# Fitting an antibody Fv to a RelE/StbE mRNA interferase

A glutamate in a loop of the target, the mRNA interferase RelE/StbE from Burkholderiaceae, lay between the variable domains of the starting antibody, within reach of both VH and VL. All structures and binding outcomes described here came from computation rather than measurement.

Target sequence: MYQIEFTRQAAQALRTMPRNIAATLRTKIDALSVDPYAPNANAKKLQGREGYRLRVGDWRVLYQLEDDRLIVLVLAIKPRGSAYQ

Starting design: VH: EVQLQESGPSLVKPSQTLSLTCSVTGDSVTRFDWSWIRKFPGNKLEYMGYIKRTGDLHYHPSLKSRISITRDTSKNQHYLQLSSVTTEDTATYYCANGTGSYWGEGTLVTVSA VL: DIVLTQSPATLSVTPGDSVSLSCRASQSIENALHWYQQKSHESPRLLIKYALDSLSGIPSRFSGSGSGTDFTLSINSVETEDFGMYFCQQVFSYHRTFGGGTKLEIK

Predicted starting complex, target first:
Amino acid sequence: MYQIEFTRQAAQALRTMPRNIAATLRTKIDALSVDPYAPNANAKKLQGREGYRLRVGDWRVLYQLEDDRLIVLVLAIKPRGSAYQ
Amino acid sequence: EVQLQESGPSLVKPSQTLSLTCSVTGDSVTRFDWSWIRKFPGNKLEYMGYIKRTGDLHYHPSLKSRISITRDTSKNQHYLQLSSVTTEDTATYYCANGTGSYWGEGTLVTVSA
Amino acid sequence: DIVLTQSPATLSVTPGDSVSLSCRASQSIENALHWYQQKSHESPRLLIKYALDSLSGIPSRFSGSGSGTDFTLSINSVETEDFGMYFCQQVFSYHRTFGGGTKLEIK
Repeated sequence: MYQIEFTRQAAQALRTMPRNIAATLRTKIDALSVDPYAPNANAKKLQGREGYRLRVGDWRVLYQLEDDRLIVLVLAIKPRGSAYQ
Repeated sequence: EVQLQESGPSLVKPSQTLSLTCSVTGDSVTRFDWSWIRKFPGNKLEYMGYIKRTGDLHYHPSLKSRISITRDTSKNQHYLQLSSVTTEDTATYYCANGTGSYWGEGTLVTVSA
Repeated sequence: DIVLTQSPATLSVTPGDSVSLSCRASQSIENALHWYQQKSHESPRLLIKYALDSLSGIPSRFSGSGSGTDFTLSINSVETEDFGMYFCQQVFSYHRTFGGGTKLEIK
């Protein structure tokens, strides 16, 4: 199984959002730990850049895989349509 | 622990193909993204390209007509080939994993007549 | 191409000084920036990944900051072992690029 890690930026995002939304996001992110390569209709490899995206409602979770350490590294968590994030 | 070691010629003539090997110990070559980086005289680094764990290739645009990165699972190695070299390809060549946490020691390759 | 501009090119300091090294990207790269140290006759060593995250074993005097286009590597109280080259690298695009480097040297 993979371990889930968060960059400091991603951890900050979880701390600043409403707790119910953070809990929902955390549950969906944790589901990647079993097999992040398994088919998942909400997970997609990004085009033109590095990384993957997990869609959770109105949120995007950007992540990368560190297979040598069996880590799913969450890079950022952004609302859909965010201009900055 | 993962260890990387470059090997190949230290001198290559212009117009020839530079071929380098990166030997991987401590884990399987198929589990990581693998990259080649070179450092020119004057301390300029160039990311030449990488092969992803999935087999996908991404090359520096200026090199894409001359570069090939491949891997061999039976030998646990990955390779760089750079064709049609000139003296401007003189550099220290490094192999590294995709995250950049493991690097080989580097090998100086001089291109001269 | 995403161009990374590092400044200053050379920084001459005395051990104990605190310094900041700048890396500016030609477009937003979000947090996809790494910092490397390379001492003479050594391979590059990854210090900071994704702008802020120190690797295990990196001294706490090294810290990263910034996002988007402007990034800083800070060294609080430089030690004699810190002299060498520092490079930033963007990993936002598949065409990964390095900055031109900053040389940290003893005054």

Numbering runs sequentially along each chain, without an antibody numbering scheme. Binder residues carry a VH or VL prefix, and unprefixed residues belong to the target.

The glutamate, E50, formed salt bridges with VH K52 and VL R96 and a hydrogen bond with VH Y50. Elsewhere, VL reached T7, R8, Q9, L73 and L75, while VH approached the acidic stretch from E66 to D68. Each round was built on and compared with the working design, the best one so far.

## Round 1: VL L52D

VL L52, in CDR-L2, rested against R8. Replacing it with aspartate was predicted to be beneficial. VL D52 stayed against R8 and hydrogen-bonded to the backbone of R8 and Q9 and to the Q9 side chain. A small carboxylate probably suited this polar helical segment better than leucine, whose side chain cannot hydrogen-bond. The substitution entered the working design.

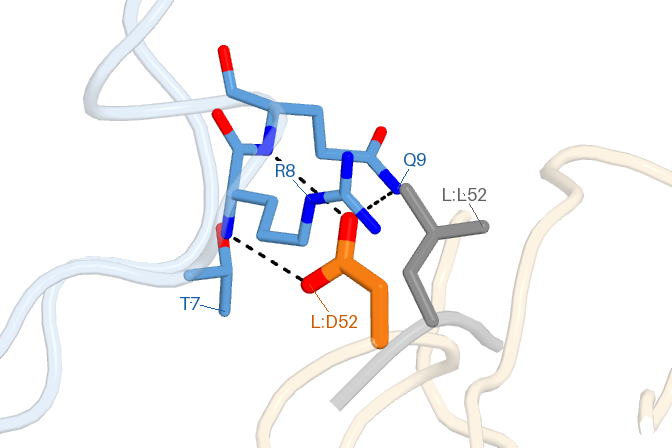
VL L52D beside T7, R8 and Q9, with the old side chain gray, the new one orange and target residues blue. Throughout, dashed lines are the polar contacts of just the one model drawn; the description keeps to bonds found in a majority of the models.

## Round 2: VH T99L, VL V91N

VH T99, in CDR-H3, touched E66 and hydrogen-bonded to D68, while VL V91 only grazed E50. The pair brought a large predicted loss. VH L99 made no lasting contact, VL N91 remained peripheral, and the VL D52 hydrogen bonds disappeared. Losing a hydroxyl beside acidic residues may have contributed.

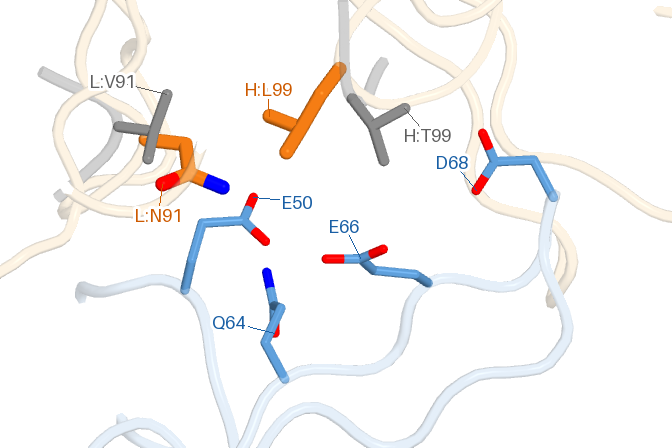
VH T99L and VL V91N with E50, Q64, E66 and D68.

## Round 3: VL S28N, Y50N, Y94T

VL S28 had no regular partner. VL Y50 lay against Q64, L73 and L75, and VL Y94 covered G48 to E50, hydrogen-bonding to the R49 backbone. This variant was predicted to bind far more weakly. It could not be placed reliably on the target, perhaps because small polar residues could not replace the broad aromatic surfaces.

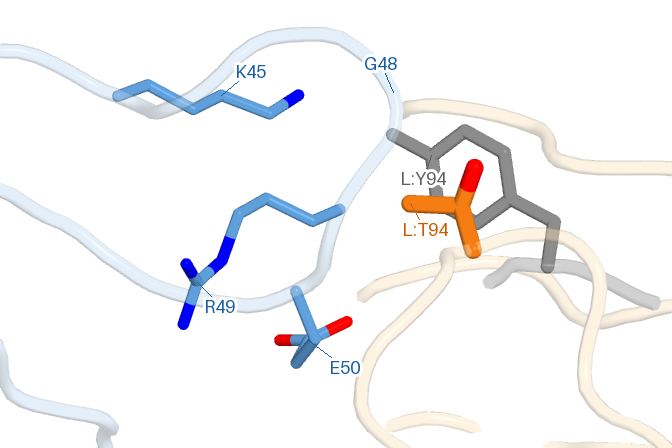
VL Y94T with K45, G48, R49 and E50.

## Round 4: VL N31L, K49V, Y94L

VL N31 hydrogen-bonded to the L75 backbone, framework residue VL K49 paired with E5 and E66, and VL Y94 covered the E50 loop. Together the substitutions were predicted to be deleterious. VL L31 touched T7, VL V49 merely brushed R69, and VL L94 still covered the loop without its hydrogen bond. Nonpolar contact apparently did not repay the lost polar interactions.

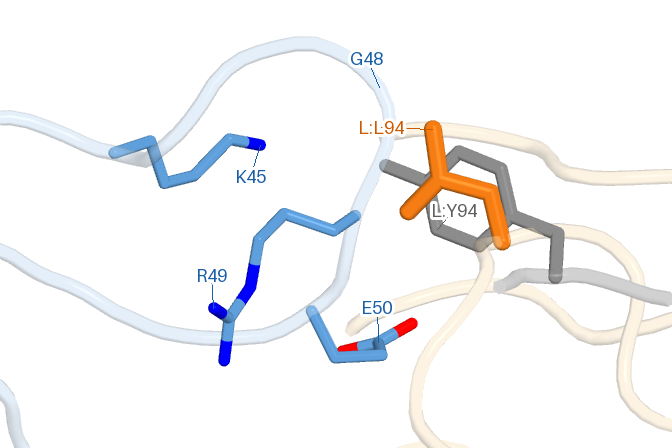
VL Y94L with K45, G48, R49 and E50.

## Round 5: VH S101K, VL E30S

VH S101 hydrogen-bonded to D68, and VL E30 formed a salt bridge with R49. Weaker binding was predicted. VH K101 ended up against the like-charged R69, and VL S30 only skimmed R49 and Q85. Either the repulsion or the missing bonds could have been responsible.

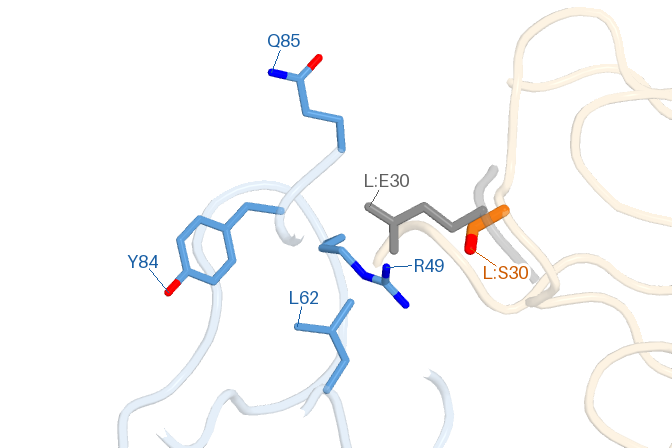
VL E30S with R49, L62, Y84 and Q85.

## Round 6: VH S101E, VL A51H, VL Y94K

Beforehand, VH S101 bonded to D68, VL A51 grazed Q9, and VL Y94 lay along the E50 loop. The result was a large predicted loss. VH E101 gained a salt bridge with R69 and VL H51 stayed marginal, but VL K94 gave up the loop contacts and sat near K45. Exchanging a well-seated ring for a repelling charge plausibly outweighed the new bridge.

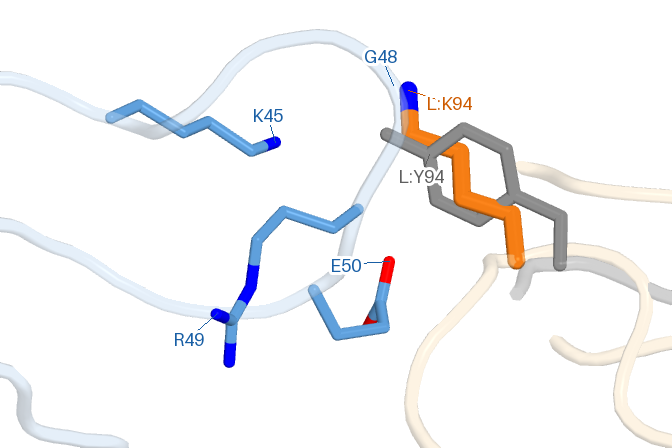
VL Y94K with K45, G48, R49 and E50.

## Round 7: VL E30L, D52L, L55V

VL E30 paired with R49, VL D52 bonded to R8 and Q9, and VL L55 was at the fringe of R69. The combination was predicted to bind more weakly. VL L30 made only glancing contacts and VL V55 none that lasted. VL L52 still touched R8 and bonded to it through its backbone, but lost Q9. Undoing round 1 likely explained part of the decline.

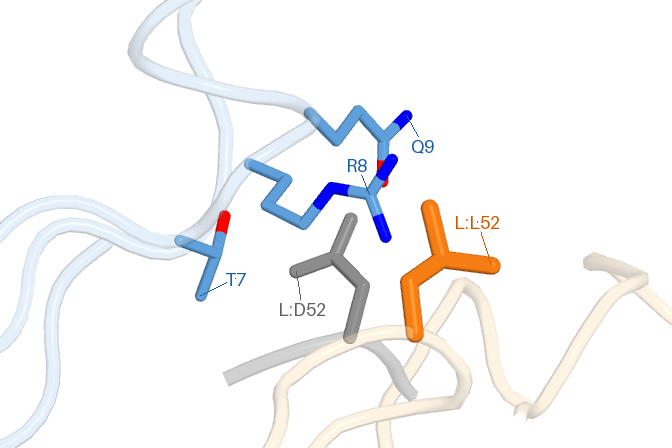
VL D52L with T7, R8 and Q9.

## Round 8: VH Y50F, VL F92W

VH Y50 hydrogen-bonded to E50, and VL F92 leaned on R49. These conservative substitutions were predicted to be strongly deleterious. VH F50, lacking the hydroxyl, scarcely reached E50. VL W92 still met R49, but VL D52 lost its bonds to the target backbone. The missing hydroxyl may have mattered, or the larger ring may have shifted the fit.

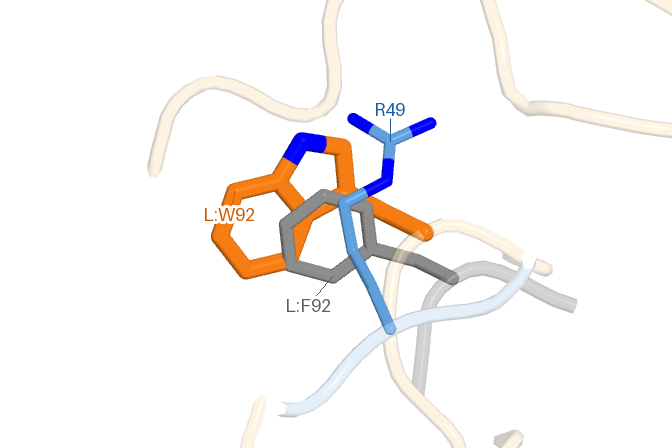
VL F92W beside R49.

## Round 9: VH Y50E, VL V91D

VH Y50 supplied a hydrogen bond to E50, which VL V91 touched only lightly. Predicted binding became much weaker. VH E50 put a negative charge near the target's E50, and VL D91 added another at its edge. A lost donor and crowded carboxylates were the likely causes.

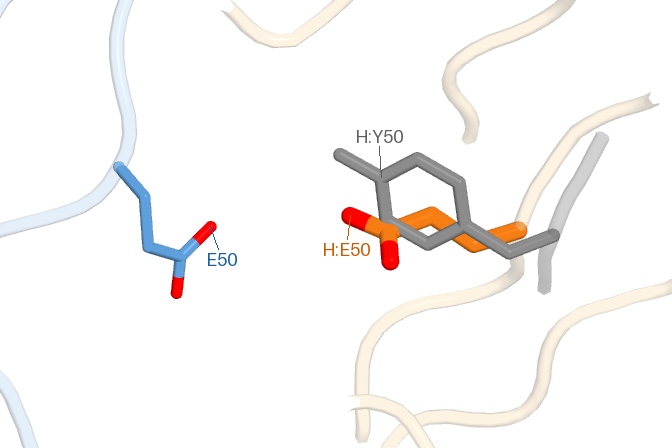
VH Y50E beside the target's E50.

## Round 10: VH K52T, VL S28T, VL R96D

VH K52 and VL R96 both formed salt bridges with E50, whereas VL S28 stood clear of the target. A large predicted loss followed. Neither threonine found a partner, and VL D96 faced E50 with the same charge. Stripping the glutamate of its positive partners probably drove the result.

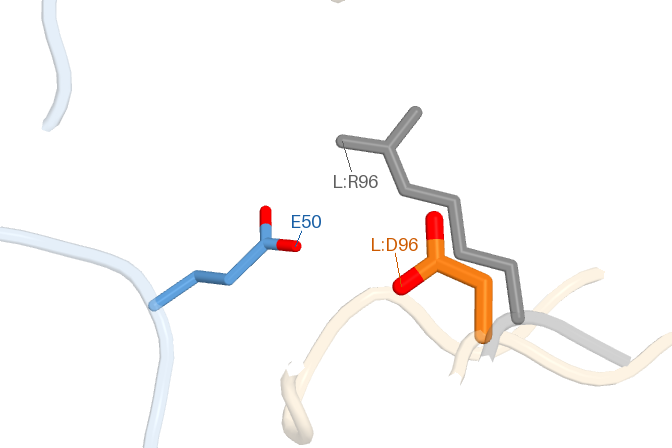
VL R96D beside E50.

## Round 11: VH K52L, T99R

VH K52 paired with E50, while VH T99 contacted E66 and D68. The variant was predicted to bind more weakly. VH L52 lost touch with the target, and VH R99 lay against E66 without forming a salt bridge. As in round 10, removing the lysine's charge may have been costly.

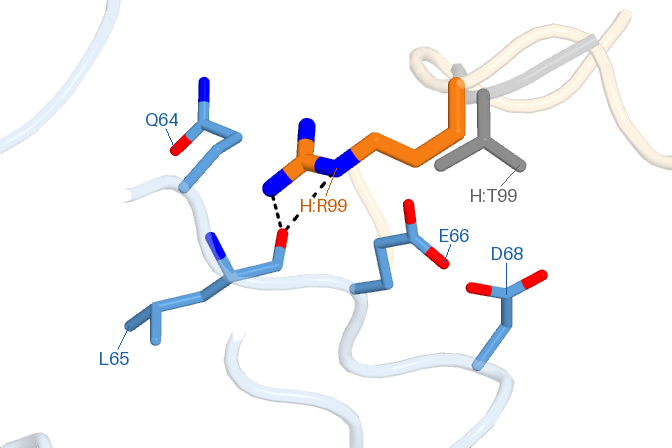
VH T99R with Q64, L65, E66 and D68.

## Round 12: VL E30L, A32L, F92D

VL E30 held the salt bridge to R49, VL F92 rested on that same arginine, and VL A32 made no consistent contact. This set yielded a predicted gain. VL D92 took over the salt bridge, VL L30 settled against Y84, and VL L32 reached L75, although VH T99 lost its contacts.

VL E30L had also appeared in the weaker round 7 variant, where nothing replaced the bridge. Here, relocating the charge may have freed CDR-L1 for hydrophobic contact, though no substitution was tested alone. All three joined the working design.

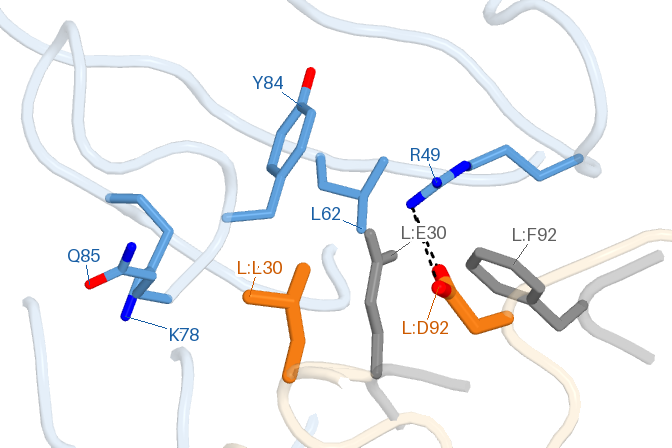
VL E30L and F92D with R49, L62, K78, Y84 and Q85.

## Round 13: VL L32Y

VL L32 sat against L75. Tyrosine there was predicted to be deleterious. It kept that contact, but neighboring VL N31 lost a hydrogen bond to T7. With alanine apparently too short to reach L75 and tyrosine perhaps too bulky, the position seemed to suit a medium-sized side chain.

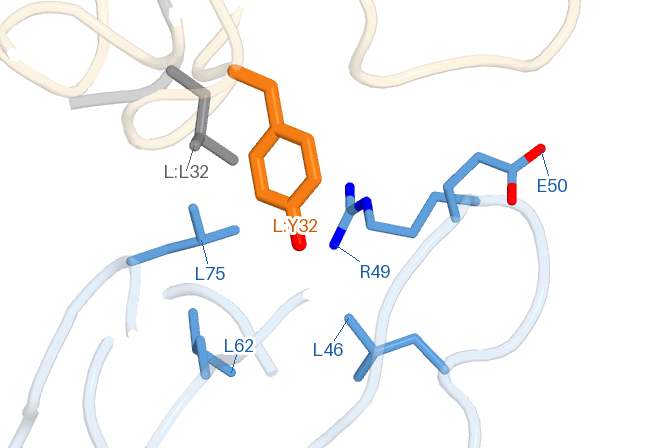
VL L32Y with L46, R49, E50, L62 and L75.

## Round 14: VH F32Y, VL Y50M

VH F32 just brushed D68, and VL Y50 spanned T7, L73 and L75. The pair produced a predicted loss. VH Y32 made fuller contact with D68, but VL M50 retained only T7 and L75. A flexible methionine probably covered this patch less well than a flat ring.

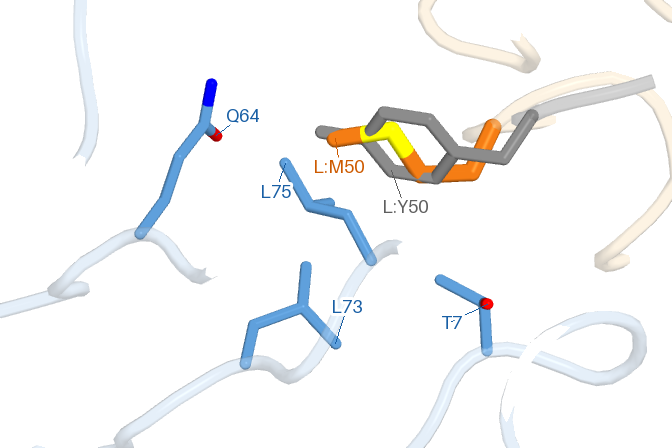
VL Y50M with T7, Q64, L73 and L75.

## Round 15: VH R31E, VH K52Y, VL N31L

VH R31 lay against D68, VH K52 paired with E50, and VL N31 touched Q9 while bonding to T7 and the L75 backbone. Far weaker binding was predicted. No dependable arrangement of the complex emerged, so new contacts could not be read. Removing positive charges beside acidic residues, along with the asparagine's hydrogen bonds, was a plausible cause.

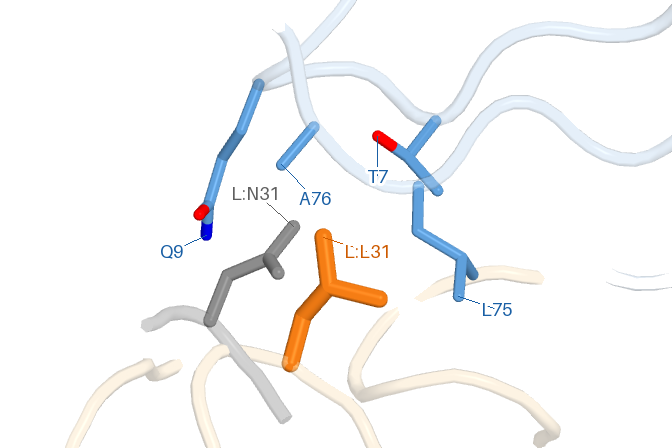
VL N31L with T7, Q9, L75 and A76.

## Round 16: VL L30G, Y50R, Y94L

VL L30 contacted Y84, VL Y50 covered the L73 and L75 patch, and VL Y94 hugged the E50 loop. The substitutions were predicted to be highly deleterious. The binding geometry was left uncertain, as in round 3, which had also removed both tyrosines. That parallel suggested they helped seat the Fv, without isolating either.

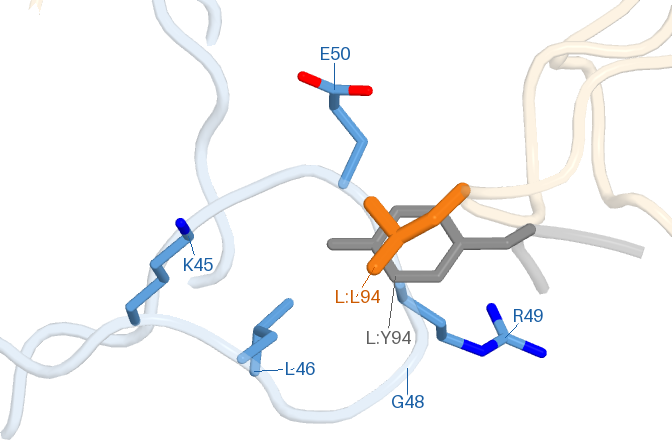
VL Y94L with K45, L46, G48, R49 and E50.

## Round 17: VH R53K, VL I29V

VH R53, in CDR-H2, formed a salt bridge with D67, and VL I29 had no persistent target contact. This variant was predicted to bind more tightly. VH K53 paired with D68 instead, while VL V29 remained out of contact. Lysine may have fitted the acidic loop better, but swapping one bridge for another did not clearly explain the gain. Both substitutions were kept.

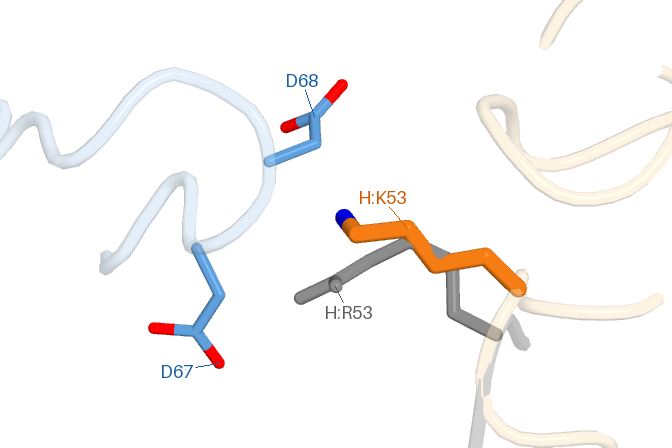
VH R53K with D67 and D68.

## What the target asks of a binder

The round 17 design was the best overall, with a confidently modelled interface and far tighter predicted binding than the start. It carried VH R53K and VL I29V, E30L, A32L, L52D and F92D.

Final design: VH: EVQLQESGPSLVKPSQTLSLTCSVTGDSVTRFDWSWIRKFPGNKLEYMGYIKKTGDLHYHPSLKSRISITRDTSKNQHYLQLSSVTTEDTATYYCANGTGSYWGEGTLVTVSA VL: DIVLTQSPATLSVTPGDSVSLSCRASQSVLNLLHWYQQKSHESPRLLIKYADDSLSGIPSRFSGSGSGTDFTLSINSVETEDFGMYFCQQVDSYHRTFGGGTKLEIK

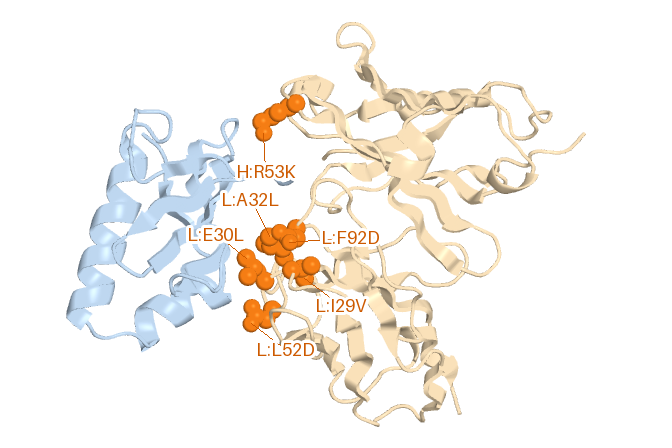
The final complex, with the target pale blue, the binder pale orange and side chains that differ from the start as orange spheres.

The predictions favored surrounding E50 with positive charges at VH K52 and VL R96 and a hydrogen-bond donor at VH Y50. They also favored lysine at VH 53 beside D68, and aspartates at VL 92 for R49 and VL 52 for R8 and Q9.

The preferred nonpolar contacts came from tyrosine at VL 50 over L73 and L75, tyrosine at VL 94 along G48 to E50, and leucines at VL 30 and VL 32 against Y84 and L75. VL N31 added a hydrogen bond to the L75 backbone.

The predictions argued against adding acidic residues near E50, placing lysines beside K45 or R69, replacing the interface tyrosines, enlarging VL 32 to tyrosine, or leaving R49 without an acidic partner. Only VL L52D and VL L32Y were tested singly, so the other preferences remain inferences from combined substitutions.